Design review of a minibinder against the bacterial flagellar protein FlgN

The starting design was a 67-residue minibinder that laid two helices against a helical face of its target, FlgN. All structures and binding outcomes described here were computed, not measured.

Target sequence: MEDALRRLIDVYWRERELYRQVRGHVARQRELIEAGRSYAEINAELSRKRDLLEEIATLEASVRADRELWQRRRHQLDGSLARSLMTLLAEVTGLVETLLDEERQNEILLTSRRRHGVSTAVDARRAAASYRNHSHLEGK

Starting design: MDEDEAREEELRERLREAIRRIKKAGSSAGSLPEILDAFDDLIELFEALIRLQLRARRRRRRRRRRR

The two are predicted to dock like this:
Amino acid sequence: MEDALRRLIDVYWRERELYRQVRGHVARQRELIEAGRSYAEINAELSRKRDLLEEIATLEASVRADRELWQRRRHQLDGSLARSLMTLLAEVTGLVETLLDEERQNEILLTSRRRHGVSTAVDARRAAASYRNHSHLEGK
Amino acid sequence: MDEDEAREEELRERLREAIRRIKKAGSSAGSLPEILDAFDDLIELFEALIRLQLRARRRRRRRRRRR
Repeated sequence: MEDALRRLIDVYWRERELYRQVRGHVARQRELIEAGRSYAEINAELSRKRDLLEEIATLEASVRADRELWQRRRHQLDGSLARSLMTLLAEVTGLVETLLDEERQNEILLTSRRRHGVSTAVDARRAAASYRNHSHLEGK
Repeated sequence: MDEDEAREEELRERLREAIRRIKKAGSSAGSLPEILDAFDDLIELFEALIRLQLRARRRRRRRRRRR
């Protein structure tokens, strides 16, 4: 039914925006990693991403019946509303694909930092202001 | 390899597979039901990845100190 397509379009328009916000937090996380900020600061961005994903899950639940209706239909899939929905789904898929790449890069940067540490010679002011108990720098 | 790291890599592989399914289906006019099926997988897997990353962070902070 056309009303179901409109509801789906509204939801995925909102989800596209939420995924853009997740990308913002991933970018901020990268900045924190590169600046040698604390793991607590870095993990706060992960929690914000989780909160956005929970909002996305709520939106998905709100249109589950509409989605199931269209998952079963095999005819009458052509039309401007159906094409708009397919465009939105493609855009959200592209955002998730980009997020996987950005998250992978953050994982690589964070792993490198864990193994090699952040140099404290130039950044002593950050270490003194934030932590003296950062264990990875003490043992080396 | 850390168990959490291995599970994260598995989830990433499944996510990329779901993305490939959506892209392949999205080139066809009759594809909306197939896209929606693969999209369900995409959303669930991505949420699982983030939850795993958060859980792995908590586990590292709770290093063995008690005994």

On the binder's first helix, L15, I19 and I22 lay along target T93, E97 and L100, while E9, R12, R16 and K23 formed salt bridges. The second helix ran from target W70 and M86 to target L46 and L110. Along it, binder D40 paired with target R67, and binder F46 sat among mostly hydrophobic side chains. All mutations below were in the binder.

Variant 1. R51E reversed the charge of a second-helix arginine that had no lasting contact with the target. For predicted binding, the mutation was neutral, and the starting design was kept. E51 formed a salt bridge with target R50, but such pairs often gain little once the cost of shedding water is paid, which may have applied here.

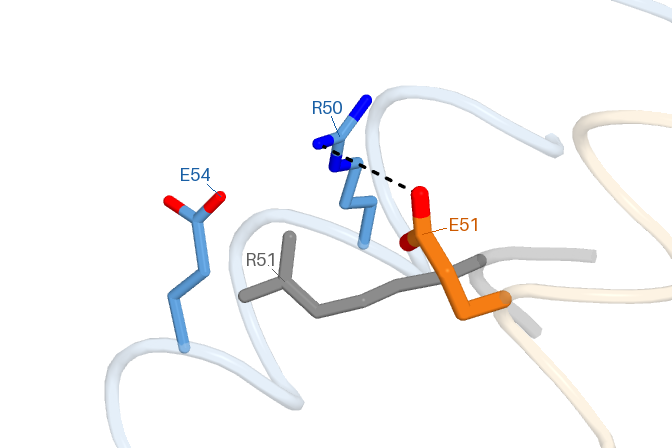
R51E beside target R50 and E54, with the old side chain in gray, the new one in orange and target residues in blue. Each close-up shows one of several predicted models, with close polar atoms joined by dashes; a bond that most other predictions lack is treated as absent in the text.

Variant 2. R16Y+L54F replaced a first-helix arginine paired with target D101 and a second-helix leucine resting on target L46 and R50. With both in place, the binder was predicted to outperform the starting design and became the best design so far. Y16 hydrogen-bonded to target D101 and also covered target L100, while F54 kept the leucine's partners. The rings probably buried more nonpolar surface, though neither was tested alone.

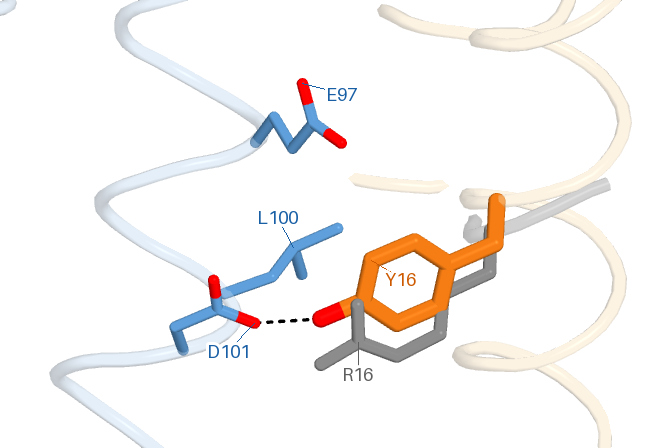
R16Y beside target E97, L100 and D101.

Variant 3. I35M+Q53H changed two second-helix residues: I35 touched target M86 and L89, and Q53 had no regular partner. Predicted affinity turned out higher, and both mutations were carried forward. M35 additionally reached target A90, H53 made no stable contact, and binder R57 lost a salt bridge to target E107. The longer, flexible methionine may have fitted this hydrophobic patch better, but its share of the gain was not isolated.

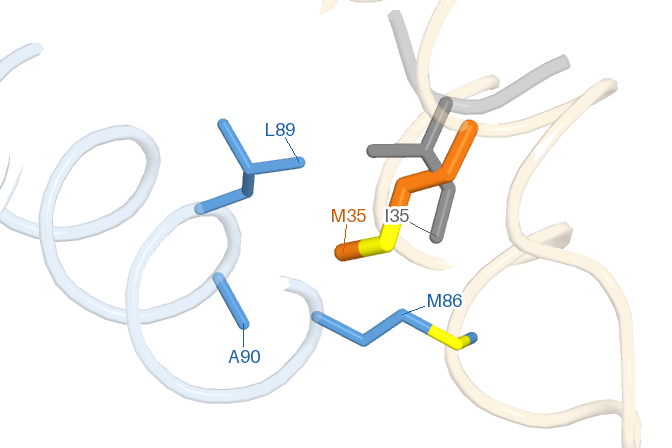
I35M with target M86, L89 and A90.

Variant 4. L42A shortened a second-helix leucine lying against target T93 and V96. When it was introduced, modelled binding was essentially unchanged, and it was not adopted. A42 lost both contacts, which suggested that they contributed little.

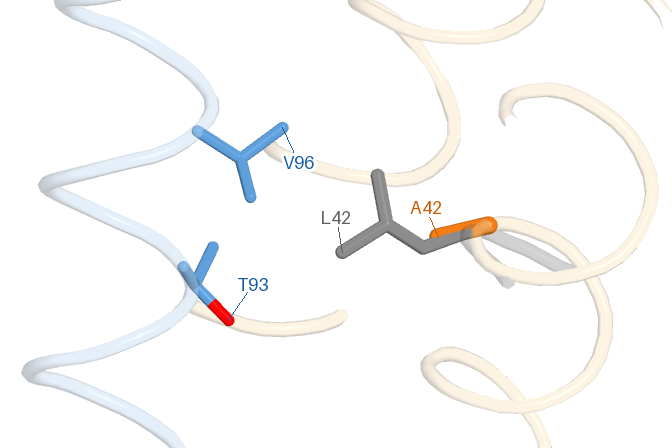
L42A near target T93 and V96.

Variant 5. D40V+L42A repeated that truncation and removed the aspartate that formed a salt bridge with target R67 and a hydrogen bond with target Q71. Predicted engagement fell far below that of the best design so far, and the pair was dropped. The binder took a different pose, with V40 on target L53 and A42 out of contact. Since L42A alone was tolerated, losing the aspartate's polar bonds was the likely cause, possibly compounded by the truncation.

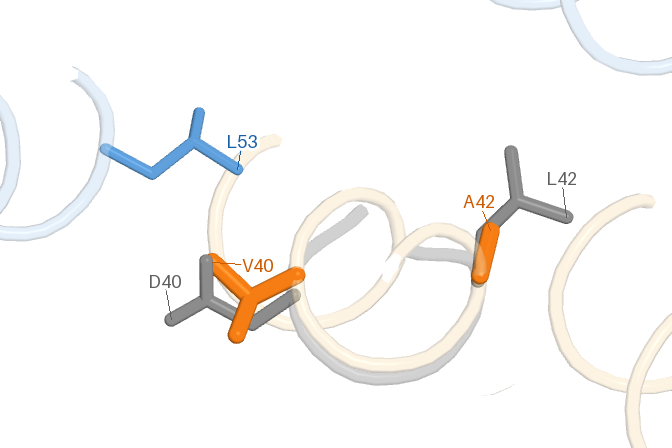
D40V+L42A near target L53, with the old binder laid onto the new pose.

Variant 6. L15Q+D37M altered a first-helix leucine touching target L100 and a second-helix aspartate hydrogen-bonded to target Q71. For predicted binding, the pair was strongly detrimental, and it was discarded. The binder shifted, leaving Q15 against target E107 and M37 without a partner. Losing either the hydrophobic contact or the hydrogen bond could have unsettled it.

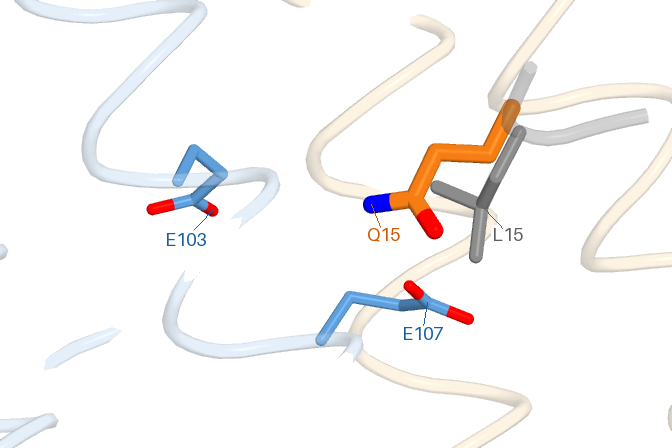
L15Q near target E103 and E107, with the old binder laid onto the new pose.

Variant 7. L36H+F46V changed a second-helix leucine on target L89 and the phenylalanine contacting target Y19, L53, V96 and L100. This binder was predicted to underperform the best design so far by a wide margin and was set aside. It sat differently, with H36 against target Y19 and I56, and V46 against target E103. A more polar residue at one hydrophobic site and a smaller one at another plausibly undermined the original fit, although their effects could not be separated.

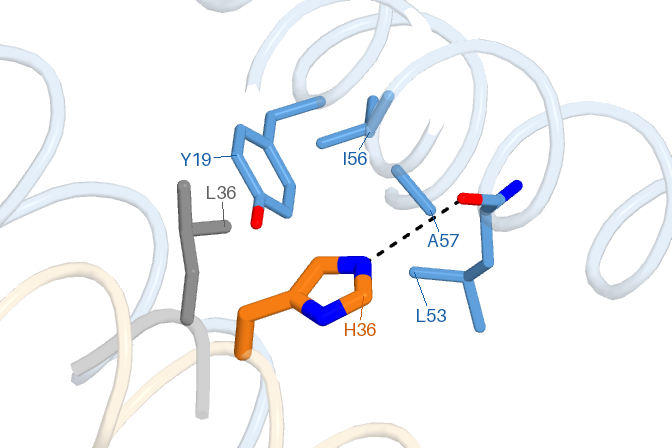
L36H near target Y19, L53, I56 and A57, with the old binder laid onto the new pose.

Variant 8. F39M replaced a second-helix ring that touched target Y12, L89 and V92. Computed affinity came out higher, and M39 joined the best design so far. It kept target L89 and V92 but lost target Y12, and other contacts lapsed, including the hydrogen bond from binder Y16 to target D101. The contacts did not explain the gain; perhaps a flexible chain fitted with less strain.

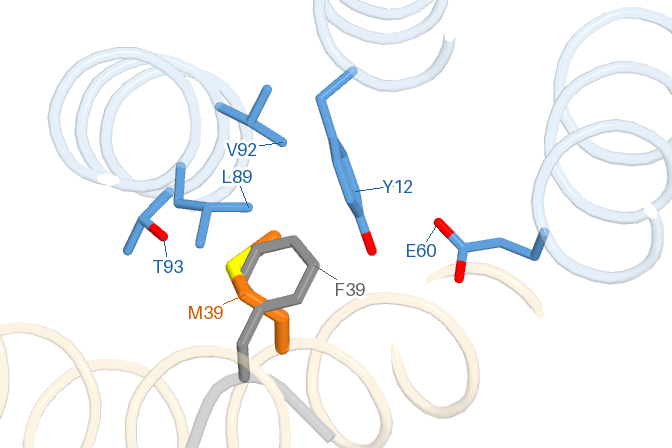
F39M among target Y12, E60, L89, V92 and T93.

Variant 9. D40V+I43V again removed the aspartate bonded to target R67 and Q71, and trimmed a nearby isoleucine resting on target E60. When the pair was introduced, predicted binding was greatly weakened, so neither was kept. In the altered pose, both valines met target L53, and V43 also met target L46. Both variants carrying D40V had changed pose, suggesting that D40 helped hold the helix in register.

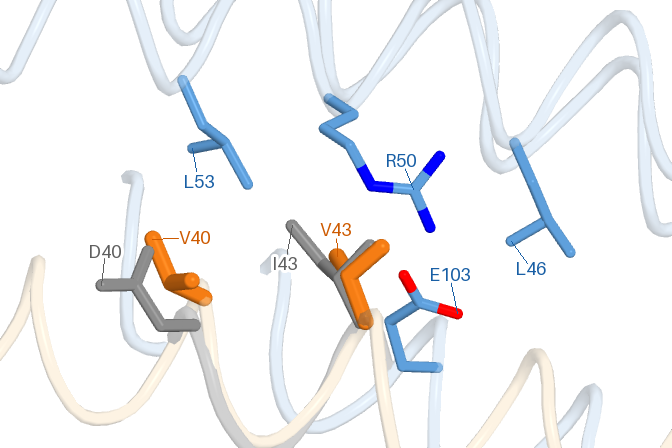
D40V+I43V near target L46, R50, L53 and E103, with the old binder laid onto the new pose.

Variant 10. A29D+L49M changed a loop alanine with no persistent target contact and a second-helix leucine that only grazed target L100. Modelled engagement was reduced relative to the best design so far, which stood. M49 now lay against target L100, while D29 found no partner. These contacts did not account for the loss, which may have arisen within the binder's own fold.

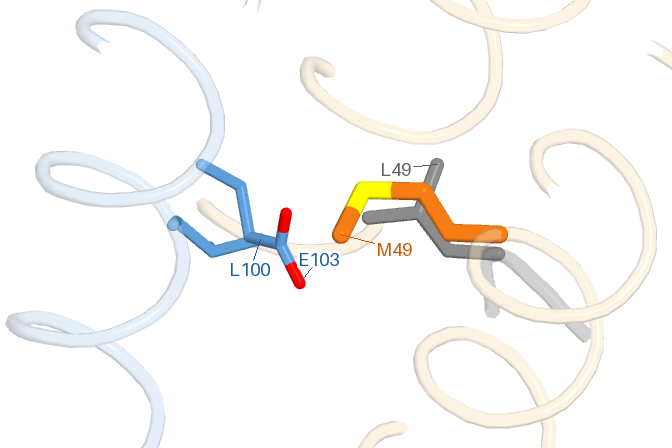
L49M beside target L100 and E103.

Variant 11. R57I+R67Q replaced a second-helix arginine lying on target N43 and L46, and the binder's last residue, which had no settled contact. The pair was neutral for predicted binding and was not retained. I57 kept both partners and added target Y39, further contacts formed nearby, and Q67 stayed free. The extra packing apparently offered no net advantage.

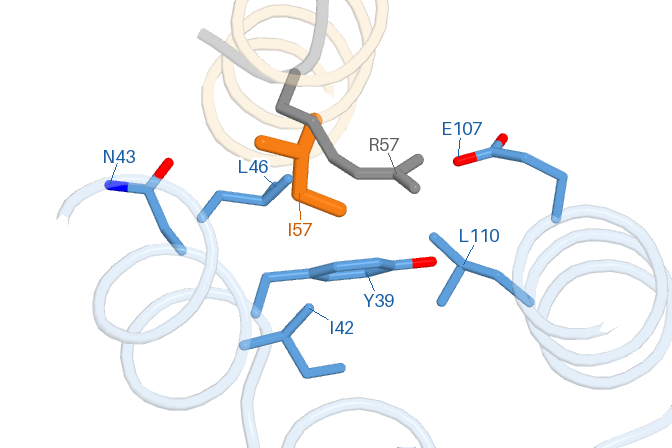
R57I among target Y39, I42, N43, L46, E107 and L110.

Variant 12. K23R+R57I combined the same change at position 57 with replacement of the first-helix lysine paired with target E97. The binder was predicted to match the best design so far, which was kept. R23 preserved the salt bridge, and I57 touched target Y39, I42, N43, L46 and L110. Either positive side chain seemed to serve at position 23.

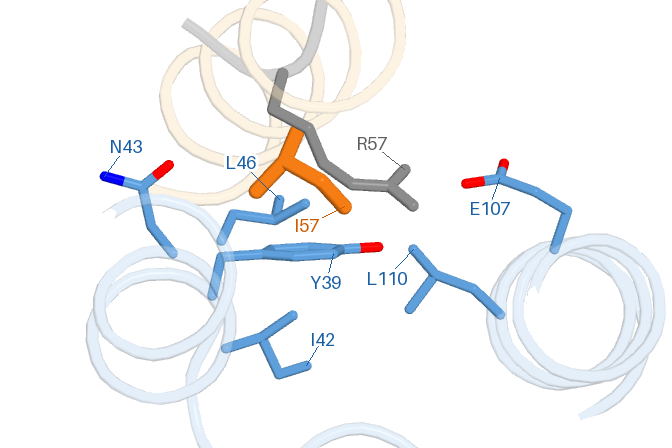
R57I with target Y39, I42, N43, L46, E107 and L110.

Variant 13. R57I alone removed the arginine that lay on target N43 and L46. Predicted affinity turned out about the same, and R57 stayed. The isoleucine added target Y39 and I42, and binder I50 and R61 gained contacts too. Across all three variants with I57, more packing at this end appeared to matter little.

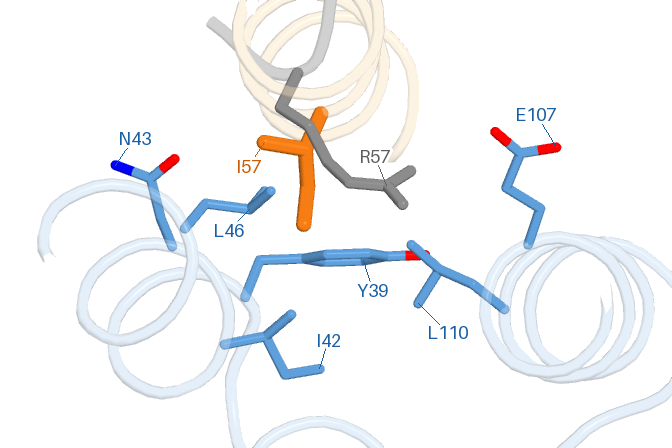
R57I near target Y39, I42, N43, L46, E107 and L110.

Variant 14. L11T replaced a first-helix leucine that had no sustained contact with the target. When it was introduced, computed binding was sharply weakened, and the mutation was rejected. T11 also made no such contact, and hydrogen bonds were even gained elsewhere, so the interface offered no explanation. Threonine is more polar and less suited to helices than leucine, and may have destabilized the binder itself.

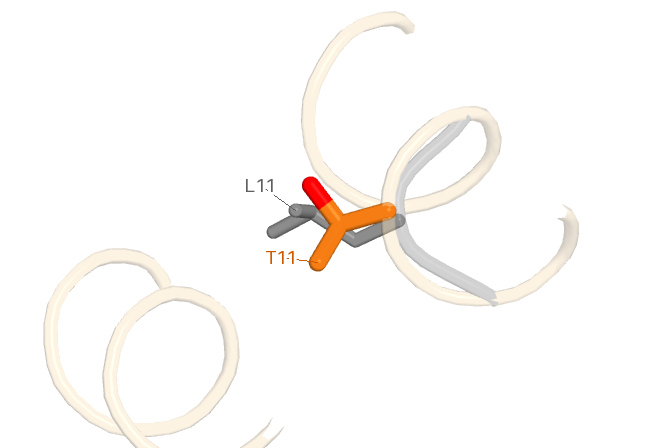
L11T, with no target residue close enough to be drawn.

Variant 15. F46M exchanged the second-helix ring seated among target Y19, L53, V96, L99 and L100. Predicted engagement was far lower than for the best design so far, and F46 stayed. Of those partners, M46 kept only target V96. The site probably needed a broad ring to span it, consistent with the earlier loss involving F46V.

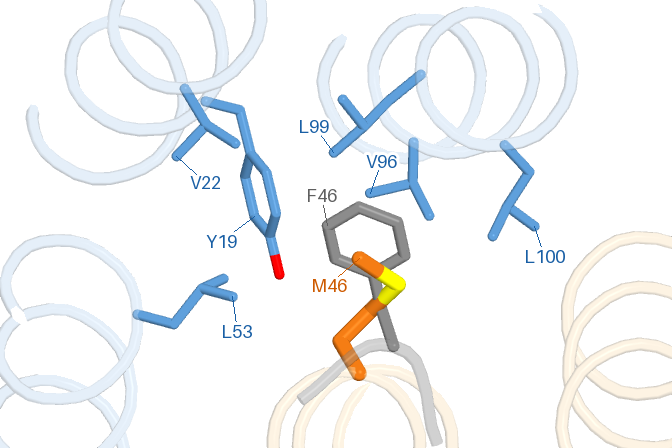
F46M among target Y19, V22, L53, V96, L99 and L100.

Variant 16. L15F+I50Y enlarged a first-helix leucine on target L100 and a second-helix isoleucine on target L53. The pair was highly detrimental to predicted binding and was not kept. F15 added target V96 and E97, while Y50 added target L99 and a hydrogen bond to target E103. However, binder R12 and Y16 lost their contacts with target L100, and binder M39 left target V92. One or both rings may have crowded their neighbors off the surface.

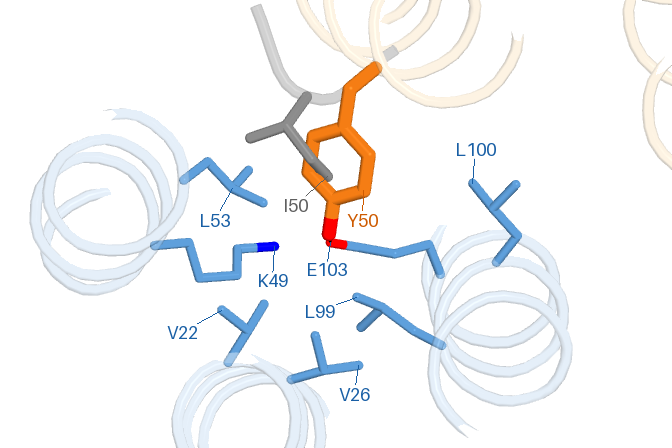
I50Y with surrounding target residues, including L53, L99, L100 and E103.

The best design overall came from variant 8 and carried R16Y+I35M+F39M+Q53H+L54F. It was predicted to bind far better than the starting design, and its interface was modelled with confidence.

Final design: MDEDEAREEELRERLYEAIRRIKKAGSSAGSLPEMLDAMDDLIELFEALIRLHFRARRRRRRRRRRR

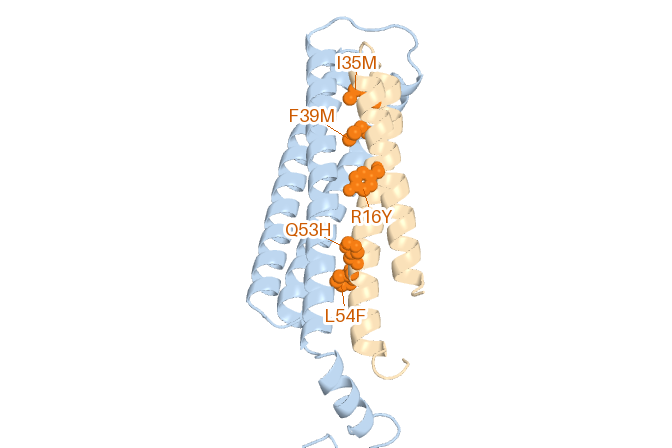
The final complex, with the target in pale blue, the binder in pale orange and side chains that differ from the start as orange spheres.

Against FlgN, the predictions favored a phenylalanine at binder position 46, spanning target Y19, L53, V96, L99 and L100, and probably an aspartate at 40 facing target R67 and Q71. Methionine was preferred to phenylalanine at 39, beside target L89 and V92. Aromatic residues at 16 and 54 helped as a pair, as did methionine at 35 with histidine at 53. Binder L15, L36, D37 and I50 seemed worth preserving, although each was changed only alongside another residue. Positions 42, 51 and 57 tolerated the substitutions tried, and 23 accepted either lysine or arginine opposite target E97. The predictions argued against losing the ring at 46, placing valine at 40, combining bulky rings at 15 and 50, pairing aspartate at 29 with methionine at 49, or putting threonine at 11, even though that position lay outside the interface.